# Designing a minibinder for ribosomal RNA small subunit methyltransferase A

The target is ribosomal RNA small subunit methyltransferase A from Planctomycetota, possibly a single domain of it.

Target sequence: MLNKRFGQNFLIDQNILVSIPEIAGLNENDVVLEIGTGTGGLTRLLAEKARHVFTVEIDKKLFEVSSDILKLYKNITLINTDILKTKHELNRDVLSLIQNWLREYNQTKIKVVSNLPYNISTPVIINLLESDLSIDLMVLMLQKEITERMAATPGTREYGILSLIIQLFSEVKVVKTLPPQVFWPKPEVYSAIVKVVIHKEKYAGKITDYSFFKNIMYAIFTSRRKTLLNSLEQLKLPEISREQIKELIQNMQLDERVRGEVLNLDQLITLSEAMYKLAKEIS

Starting binder sequence: MSRRELLVEFARRIIEVVEEMLREGEVDPEDAEMVLDLIRQMRRSRDPGVMLPVLIYLLRSIGWEVEVYVLDDVYAVYVSSRGVVRRLRYRYRG

The predicted pose of the binder on its target:
């Protein structure tokens, strides 16, 4: 019954907390964004290592508690707002505040270090990766299941849209599994610390239209039981016939009954670009 | 002495006050059990200062008034429940 009153589990283990700034390699030249200030336990330790910490908390009661404790630190900007404007968009006021600060203080890169609220972790991560913030590293505490989806390989049950989008922009490394005991109240599930190393340039120029690419990925992974051919046909792209899709799959030397879930990121990019060229050249 | 070490001492003194107030006051048994559970975790910790904000949040959530004041080198905490008030002052310069 201890967990009924709270929508959050607070990280209270000192050994874990002190290790997080070290995992992120924080020093006095780093600027950190923390999402989910909570009671400020991690925030305090980030501020002791970093040049500056931006920390965002949606819950007014938690914001008030953390404000009381964190006011001793001169290098914290604490913001009481929702980091998400929508499921698909970060709060522009928060982004502008951070970007203006970075510009004013001649800083270009930011690290994200957070015990992410589990209910918003996926949309927050995706929106951060797709945003204009120049992030070089993320160190995140997440549900173990989410970290498995982020790091999943082709053909596994965990492999899907989250896997592809995360891996398009980053390399994901699970650093440590966290048992429930490191939180209060104690959650029912395991968590993990993940290190997300940003590499947006690796695939730069390889995807002509990112929106089109995402549409292909959604078609494939929404209906995982369907063959790649049937999944792509469901898009009903008026310029592309079933026979053209079939030929494209054959040209990739894939079995005609292949499911899209077994294709790696390079193959999915090749497929999407070929589909894109067909859609644009057949007019 | 670091601010972290001073917060540790402050947290331990707050624990004692809260325990006294639980014994003296009328507190819902479920609320009291939550507070005591957190306090047990804090007493086992080498740095209960990490859990102090969680305790403040918990106490406020069960209807206690908890105020934290920081002025120069003095911490002051007021804890009130149903007319019982305690005031703690702690100088962190040492």
């Amino acid at each position: 019954m201890l967990n009924k009153r709270f929508g959050q589990n607070f990280l209270i283990d000192q050994n874990i907390l002190v290790s997080i700034p070290e995992i992120a390699g924080l020093n006095e030249n780093d600027v950190v964004l923390e999402i989910g200030t909570g009671t400020g336990g991690l925030t305090r330790l980030l501020a002791e290592k970093a040049r500056h910490v931006f920390t965002v908390e949606i819950d007014k009661k938690l914001f008030e508690v953390s404000s009381d404790i964190l006011k001793l630190y001169k290098n914290i900007t604490l913001i009481n707002t929702d980091i998400l404007k929508t499921k698909h968009e970060l709060n522009r006021d928060v982004l502008s505040l951070i970007q203006n600060w970075l510009r004013e203080y001649n800083q270009t890169k930011i690290k994200v270090v957070s015990n992410l609220p589990y209910n918003i972790s996926t949309p927050v991560i995706i929106n951060l990766l797709e945003s204009d913030l120049s992030i070089d590293l993320m160190v995140l505490m997440l549900q173990k299941e989410i970290t498995e989806r982020m790091a999943a390989t082709p053909g596994t049950r965990e492999y899907g849209i989250l896997s592809l989008i995360i891996q398009l922009f980053s390399e994901v490394k699970v650093v440590k599994t966290l048992p429930p005991q490191v939180f209060w109240p104690k959650p029912e599930v395991y968590s993990a610390i993940v290190k997300v190393v940003i590499h947006k340039e690796k695939y730069a120029g390889k995807i002509t239209d990112y929106s089109f690419f995402k549409n292909i990925m959604y078609a494939i992974f929404t209906s995982r039981r369907k063959t790649l051919l049937n999944s792509l046909e469901q898009l009903k792209l008026p310029e592309i016939s079933r026979e053209q899709i079939k030929e494209l799959i054959q040209n990739m030397q894939l079995d005609e009954r292949v499911r899209g879930e077994v294709l790696n990121l390079d193959q999915l990019i090749t497929l999407s670009e070929a589909m894109y060229k067909l859609a644009k050249e057949i007019s | 002495m670091s601010r972290r070490e001073l917060l540790v001492e402050f947290a331990r003194r707050i624990i004692e006050v809260v325990e006294e107030m639980l014994r003296e006051g009328e507190v819902d048994p479920e609320d009291a059990e939550m507070v005591l559970d957190l306090i047990r975790q804090m007493r086992r910790s080498r740095d209960p200062g990490v859990m102090l904000p969680v305790l403040i949040y918990l106490l406020r959530s069960i209807g206690w008034e908890v105020e934290v004041y920081v002025l120069d080198d003095v911490y002051a905490v007021y804890v009130s429940s149903r007319g019982v008030v305690r005031r703690l002052r702690y100088r962190y310069r040492g």

All structures and binding changes here are computational predictions, not experimental observations.

## The surface around target W184 and Q14

The first mutant is V54K/L58A/I62A, all in the binder's third helix. V54 rests against target F10, T39 and W184, L58 against F6 and W184, and I62 grazes R5. This variant probably binds far worse than the starting parent sequence, which is retained. No reliable bound arrangement emerges. Putting a charge among aromatic rings while trimming nearby hydrophobic side chains plausibly disrupts the interface, though the three effects cannot be separated.

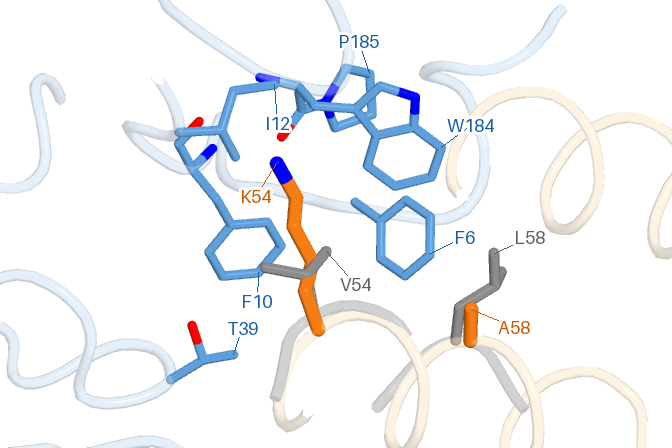
V54K and L58A, overlaid on the parent's pose near target F6, F10, T39 and W184, with old side chains gray, new ones orange and target residues blue. Here and below, any dashes link polar atoms that lie close in one sampled model; the text counts only contacts that most of the models share.

Next comes R3E/L38F. Binder R3, in the first helix, only brushes target L72, while L38, in the second, lies against W184. Under this variant, interaction with the target is predicted to be favoured, and it becomes the parent sequence. E3 makes no lasting contact, and F38 stays on W184. Binder Y57 gains target T39, while V54 loses W184. An aromatic ring may suit the tryptophan, but the charge reversal could also contribute.

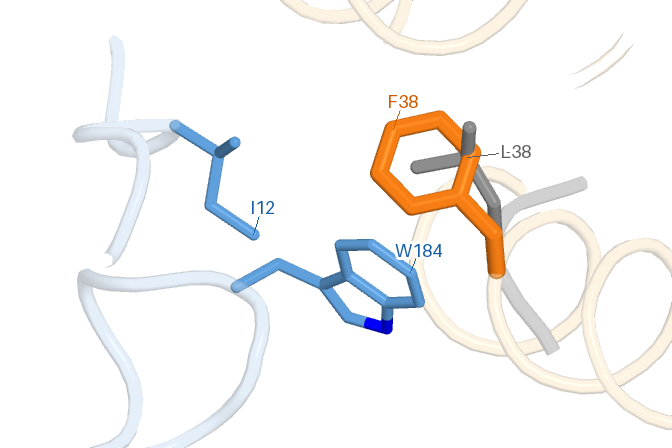
L38F beside target I12 and W184.

D47H changes a binder loop residue that touches and hydrogen-bonds to target Q14. Compared with the parent sequence, it is predicted to enhance affinity, and it is carried forward. H47 still lies against Q14, without the hydrogen bond. The contacts do not explain the gain, although a largely neutral side chain may suit this spot better than an acid.

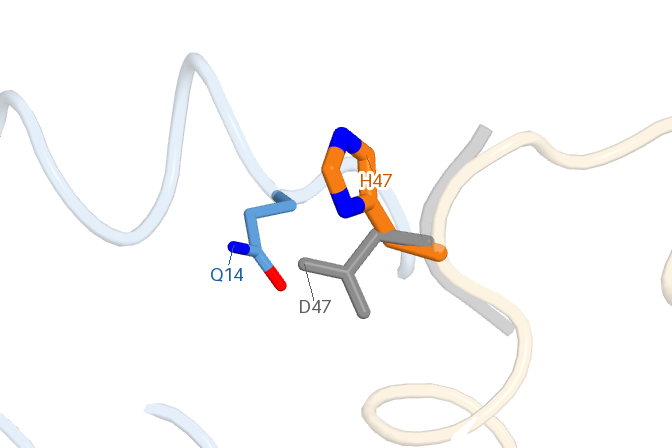
D47H beside target Q14.

## The binder's first strand, loop and second helix

Y69P alters a residue in the binder's first strand with no persistent target contact. The mutant is expected to be about as effective a binder as the parent sequence, and it is not adopted. P69 also stays clear of the target, while binder D37 gains a hydrogen bond to W184. Proline usually disturbs strands, but the model appears to tolerate it here.

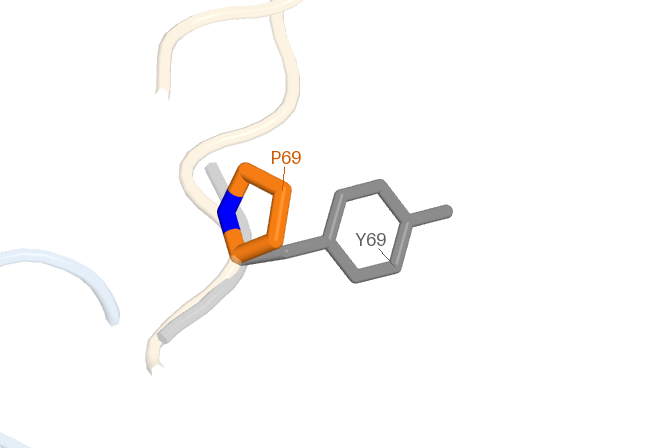
Y69P, with no target residue close enough to draw.

H47Q/I62Q replaces the binder histidine lying on target Q14 and the isoleucine grazing R5. This variant probably binds about equally well, so the parent sequence stands. Q47 keeps the Q14 contact, Q62 has no steady partner, and binder V54 regains W184. Position 47 seems to accept either neutral polar side chain.

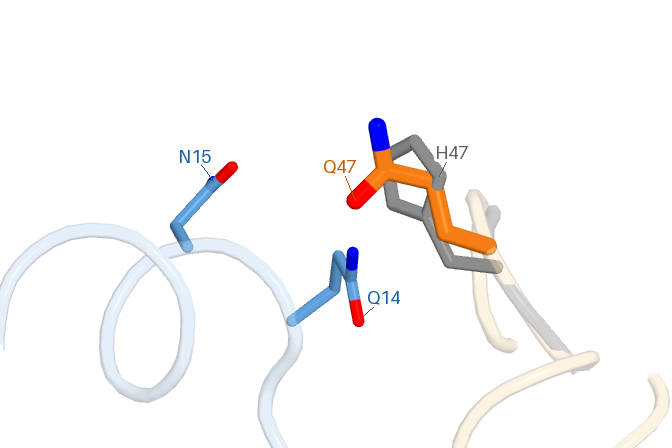
H47Q beside target Q14 and N15.

F38M swaps the binder's ring on target W184 for a flexible chain. Interaction with the target is predicted to be essentially unaffected, and F38 stays. M38 also contacts W184. Binder D37 and V54 pick up that tryptophan and V50 reaches I12, while Y57 loses T39. Hydrophobic cover of W184 apparently does not require an aromatic residue.

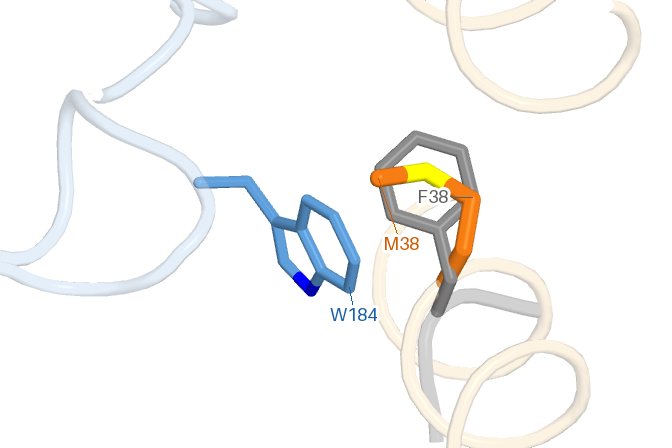
F38M beside target W184.

## The start of the third helix and the strands

In V50P/V70T/L88V, binder V50 sits at the start of the third helix against target Q14. V70, in the first strand, contacts target K71 and L72, and L88, in the third strand, has no steady partner. The mutant is predicted to enhance affinity greatly and becomes the parent sequence.

P50 contacts I12, Q14 and L17, whereas T70 only skims L72 and V88 remains off the interface. The second helix also changes partners: binder D31 trades its salt bridge to R5 for packing and a backbone hydrogen bond with L2, and M34 moves from R5 to N3. Binder L58 loses F6. Proline fits well in a helix's first turn and offers a compact nonpolar ring, so it is a plausible contributor, but no mutant isolates it.

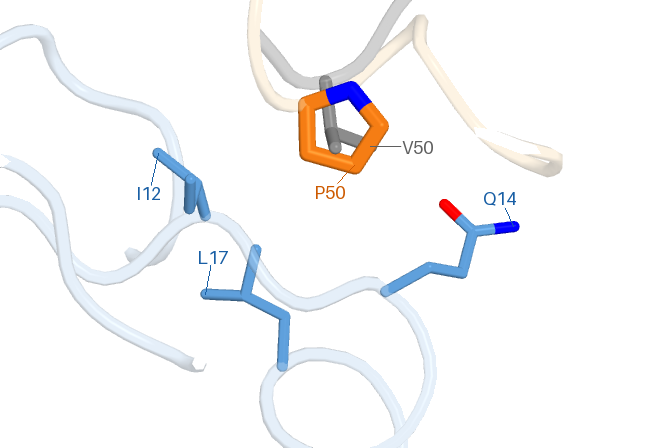
V50P beside target I12, Q14 and L17.

E24D/V79R/R86H changes the binder's first helix and its second and third strands, at positions with no stable target contact. It is expected to bind as effectively as the parent sequence and is set aside. None of the new residues engages the target either, which likely explains the indifference.

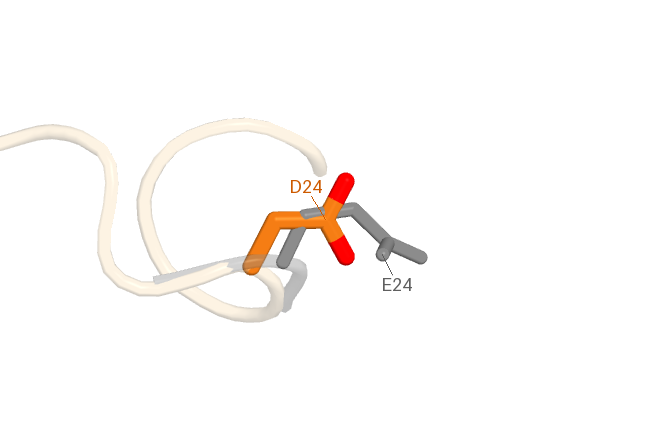
E24D, with no target residue within drawing range.

## The third helix and the target's N-terminus

Y57F/S61A removes two hydroxyls from the binder's third helix. Y57 contacts target F6, F10, T39, K61, L62 and V65, and S61 touches L2. This variant probably binds much worse, and the parent sequence is kept. F57 retains every partner except T39, and A61 forms a backbone hydrogen bond with R5. Binder P50 loses I12 and L17, and V54 loses W184, despite new contacts elsewhere. Either hydroxyl may help seat the helix. Losing T39 is unlikely to be the whole reason, since F38M loses that contact at no predicted cost.

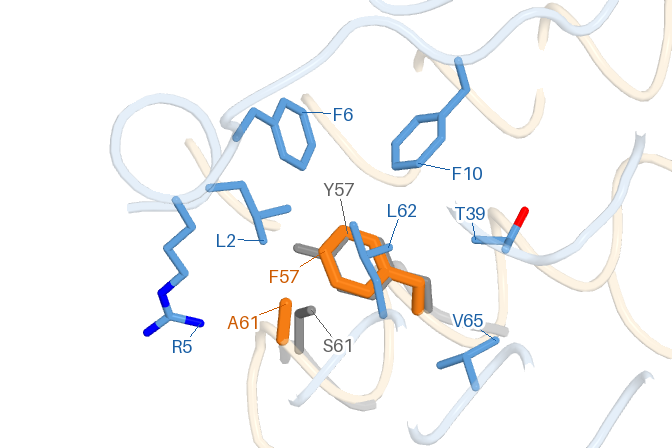
Y57F and S61A among target L2, R5, F6, F10, T39, L62 and V65.

D31E/V54I lengthens two binder side chains by one carbon each. D31 touches target M1 and L2 and hydrogen-bonds to the L2 backbone, while V54 lies on F10 and W184. Interaction is predicted to be strongly disfavoured, so neither mutation is kept. E31 holds L2 but loses M1, and I54 adds T39. Binder Y57 gives up T39, and P50 again leaves I12 and L17. Extra bulk at either position may shift a closely fitted helix.

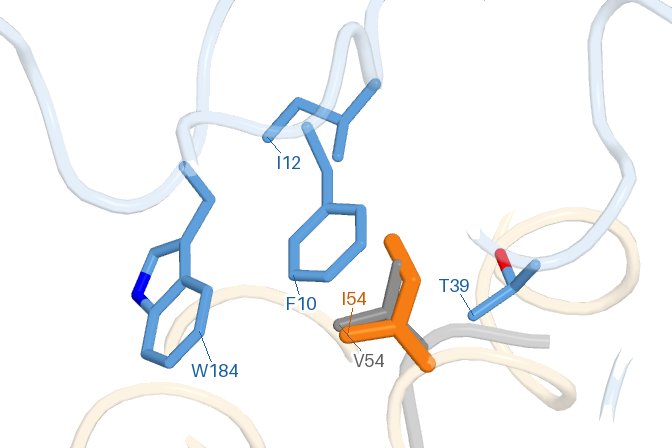
V54I among target F10, I12, T39 and W184.

D31E/P50R/S61L alters binder D31 on target M1 and L2, P50 on I12, Q14 and L17, and S61 on L2. It is predicted to reduce affinity sharply, leaving the parent sequence in place. E31 merely brushes M1, and L61 contacts target K61 instead of L2. R50 keeps only Q14 and approaches target R44. Repulsion between the arginines and lost nonpolar packing are likely costs, although D31E also appears in the previous weakened mutant.

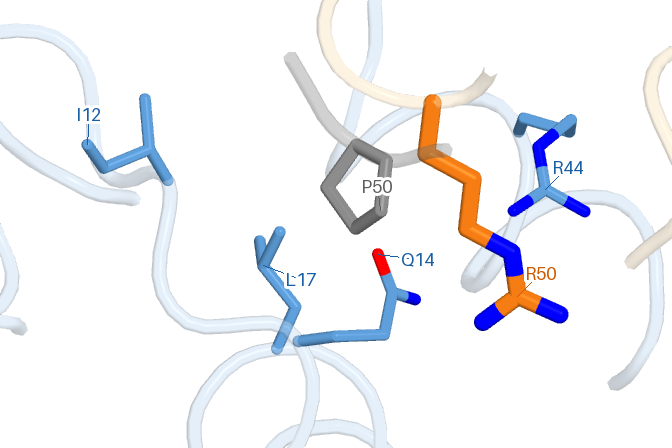
P50R near target I12, Q14, L17 and R44.

P53I replaces a proline early in the binder's third helix that rests on target I69. The mutant is expected to be a much weaker binder and is not retained. I53 keeps I69 and adds T39, but binder D31 and M34 revert to R5, abandoning L2 and N3 respectively. The larger side chain, or the loss of proline's rigidity, may reposition the binder.

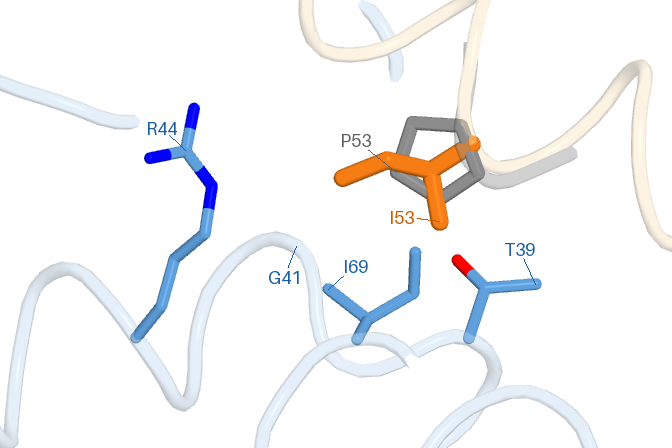
P53I near target T39, G41, R44 and I69.

Y57L/R60L/I62Y changes the binder's broadly connected tyrosine, the arginine that salt-bridges to target D68, and the isoleucine now grazing L2. This variant probably binds far worse, and the parent sequence remains. L57 loses target K61 and V65, L60 only skims those two, and Y62 has no steady contact. Binder D31 and S61 also release L2. Reduced packing and the missing salt bridge could both matter.

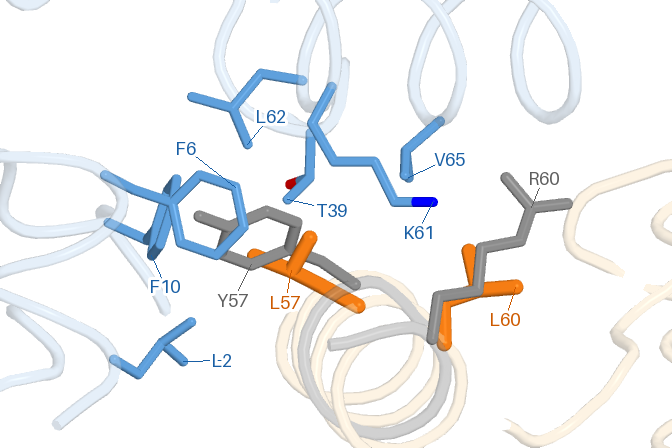
Y57L and R60L near target L2, F6, F10, T39, K61, L62 and V65.

I62V shortens a binder side chain that makes only glancing contact with target L2. Interaction is predicted to be heavily disfavoured, and I62 is kept. V62 brushes R5, and binder D31 and M34 revert to R5 as they do with P53I. The direct contacts are too slight to explain the loss. An indirect effect on this arrangement is possible, since glutamine was tolerated here, alongside H47Q, before the arrangement arose.

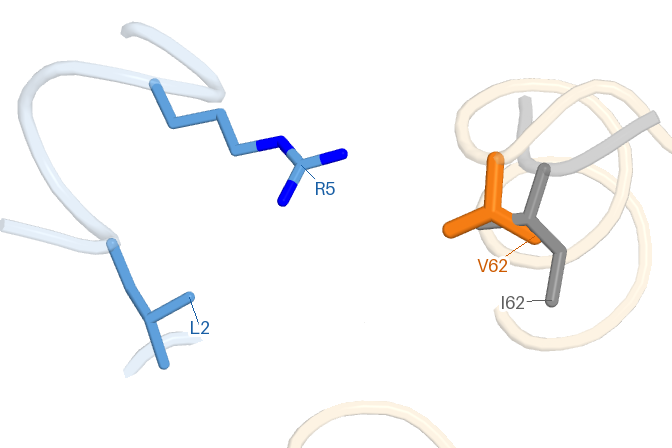
I62V near target L2 and R5.

## What this target wants

The best design carries R3E/L38F/D47H/V50P/V70T/L88V and is predicted to bind far better than the start, with a confidently modelled interface.

Final binder sequence: MSERELLVEFARRIIEVVEEMLREGEVDPEDAEMVLDFIRQMRRSRHPGPMLPVLIYLLRSIGWEVEVYTLDDVYAVYVSSRGVVRRVRYRYRG

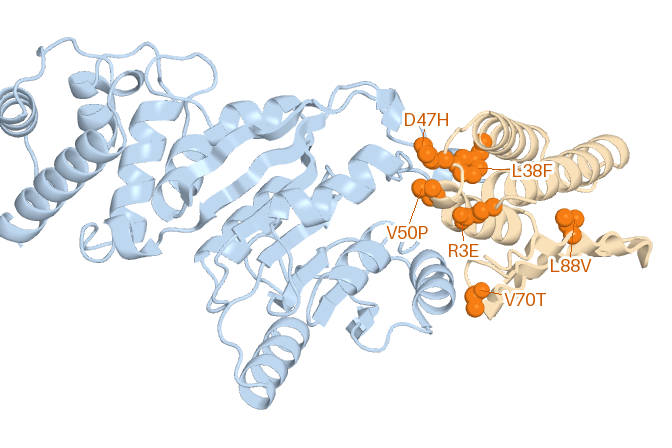
The final complex, with the target pale blue, the binder pale orange and side chains that differ from the start as orange spheres.

The predictions favour a closely fitted third helix. Binder P50 covers target I12, Q14 and L17, P53 meets I69, and V54 and L58 supply nonpolar contact with W184. Y57 spans the patch from F6 and F10 to V65, and R60 pairs with target D68. Around this helix, the favoured residues are phenylalanine or methionine at binder position 38, histidine or glutamine at 47, and the short D31 and S61 against target L2, with I62 preserved.

The predictions argue against positive charge at binder positions 50 and 54, extra bulk at 31, 53, 54 or 61, and trimming Y57, L58 or I62. Apart from P53I and I62V, those warnings rest on combined mutations. An added contact is no guarantee of better predicted binding, because a small change can rearrange contacts across the interface.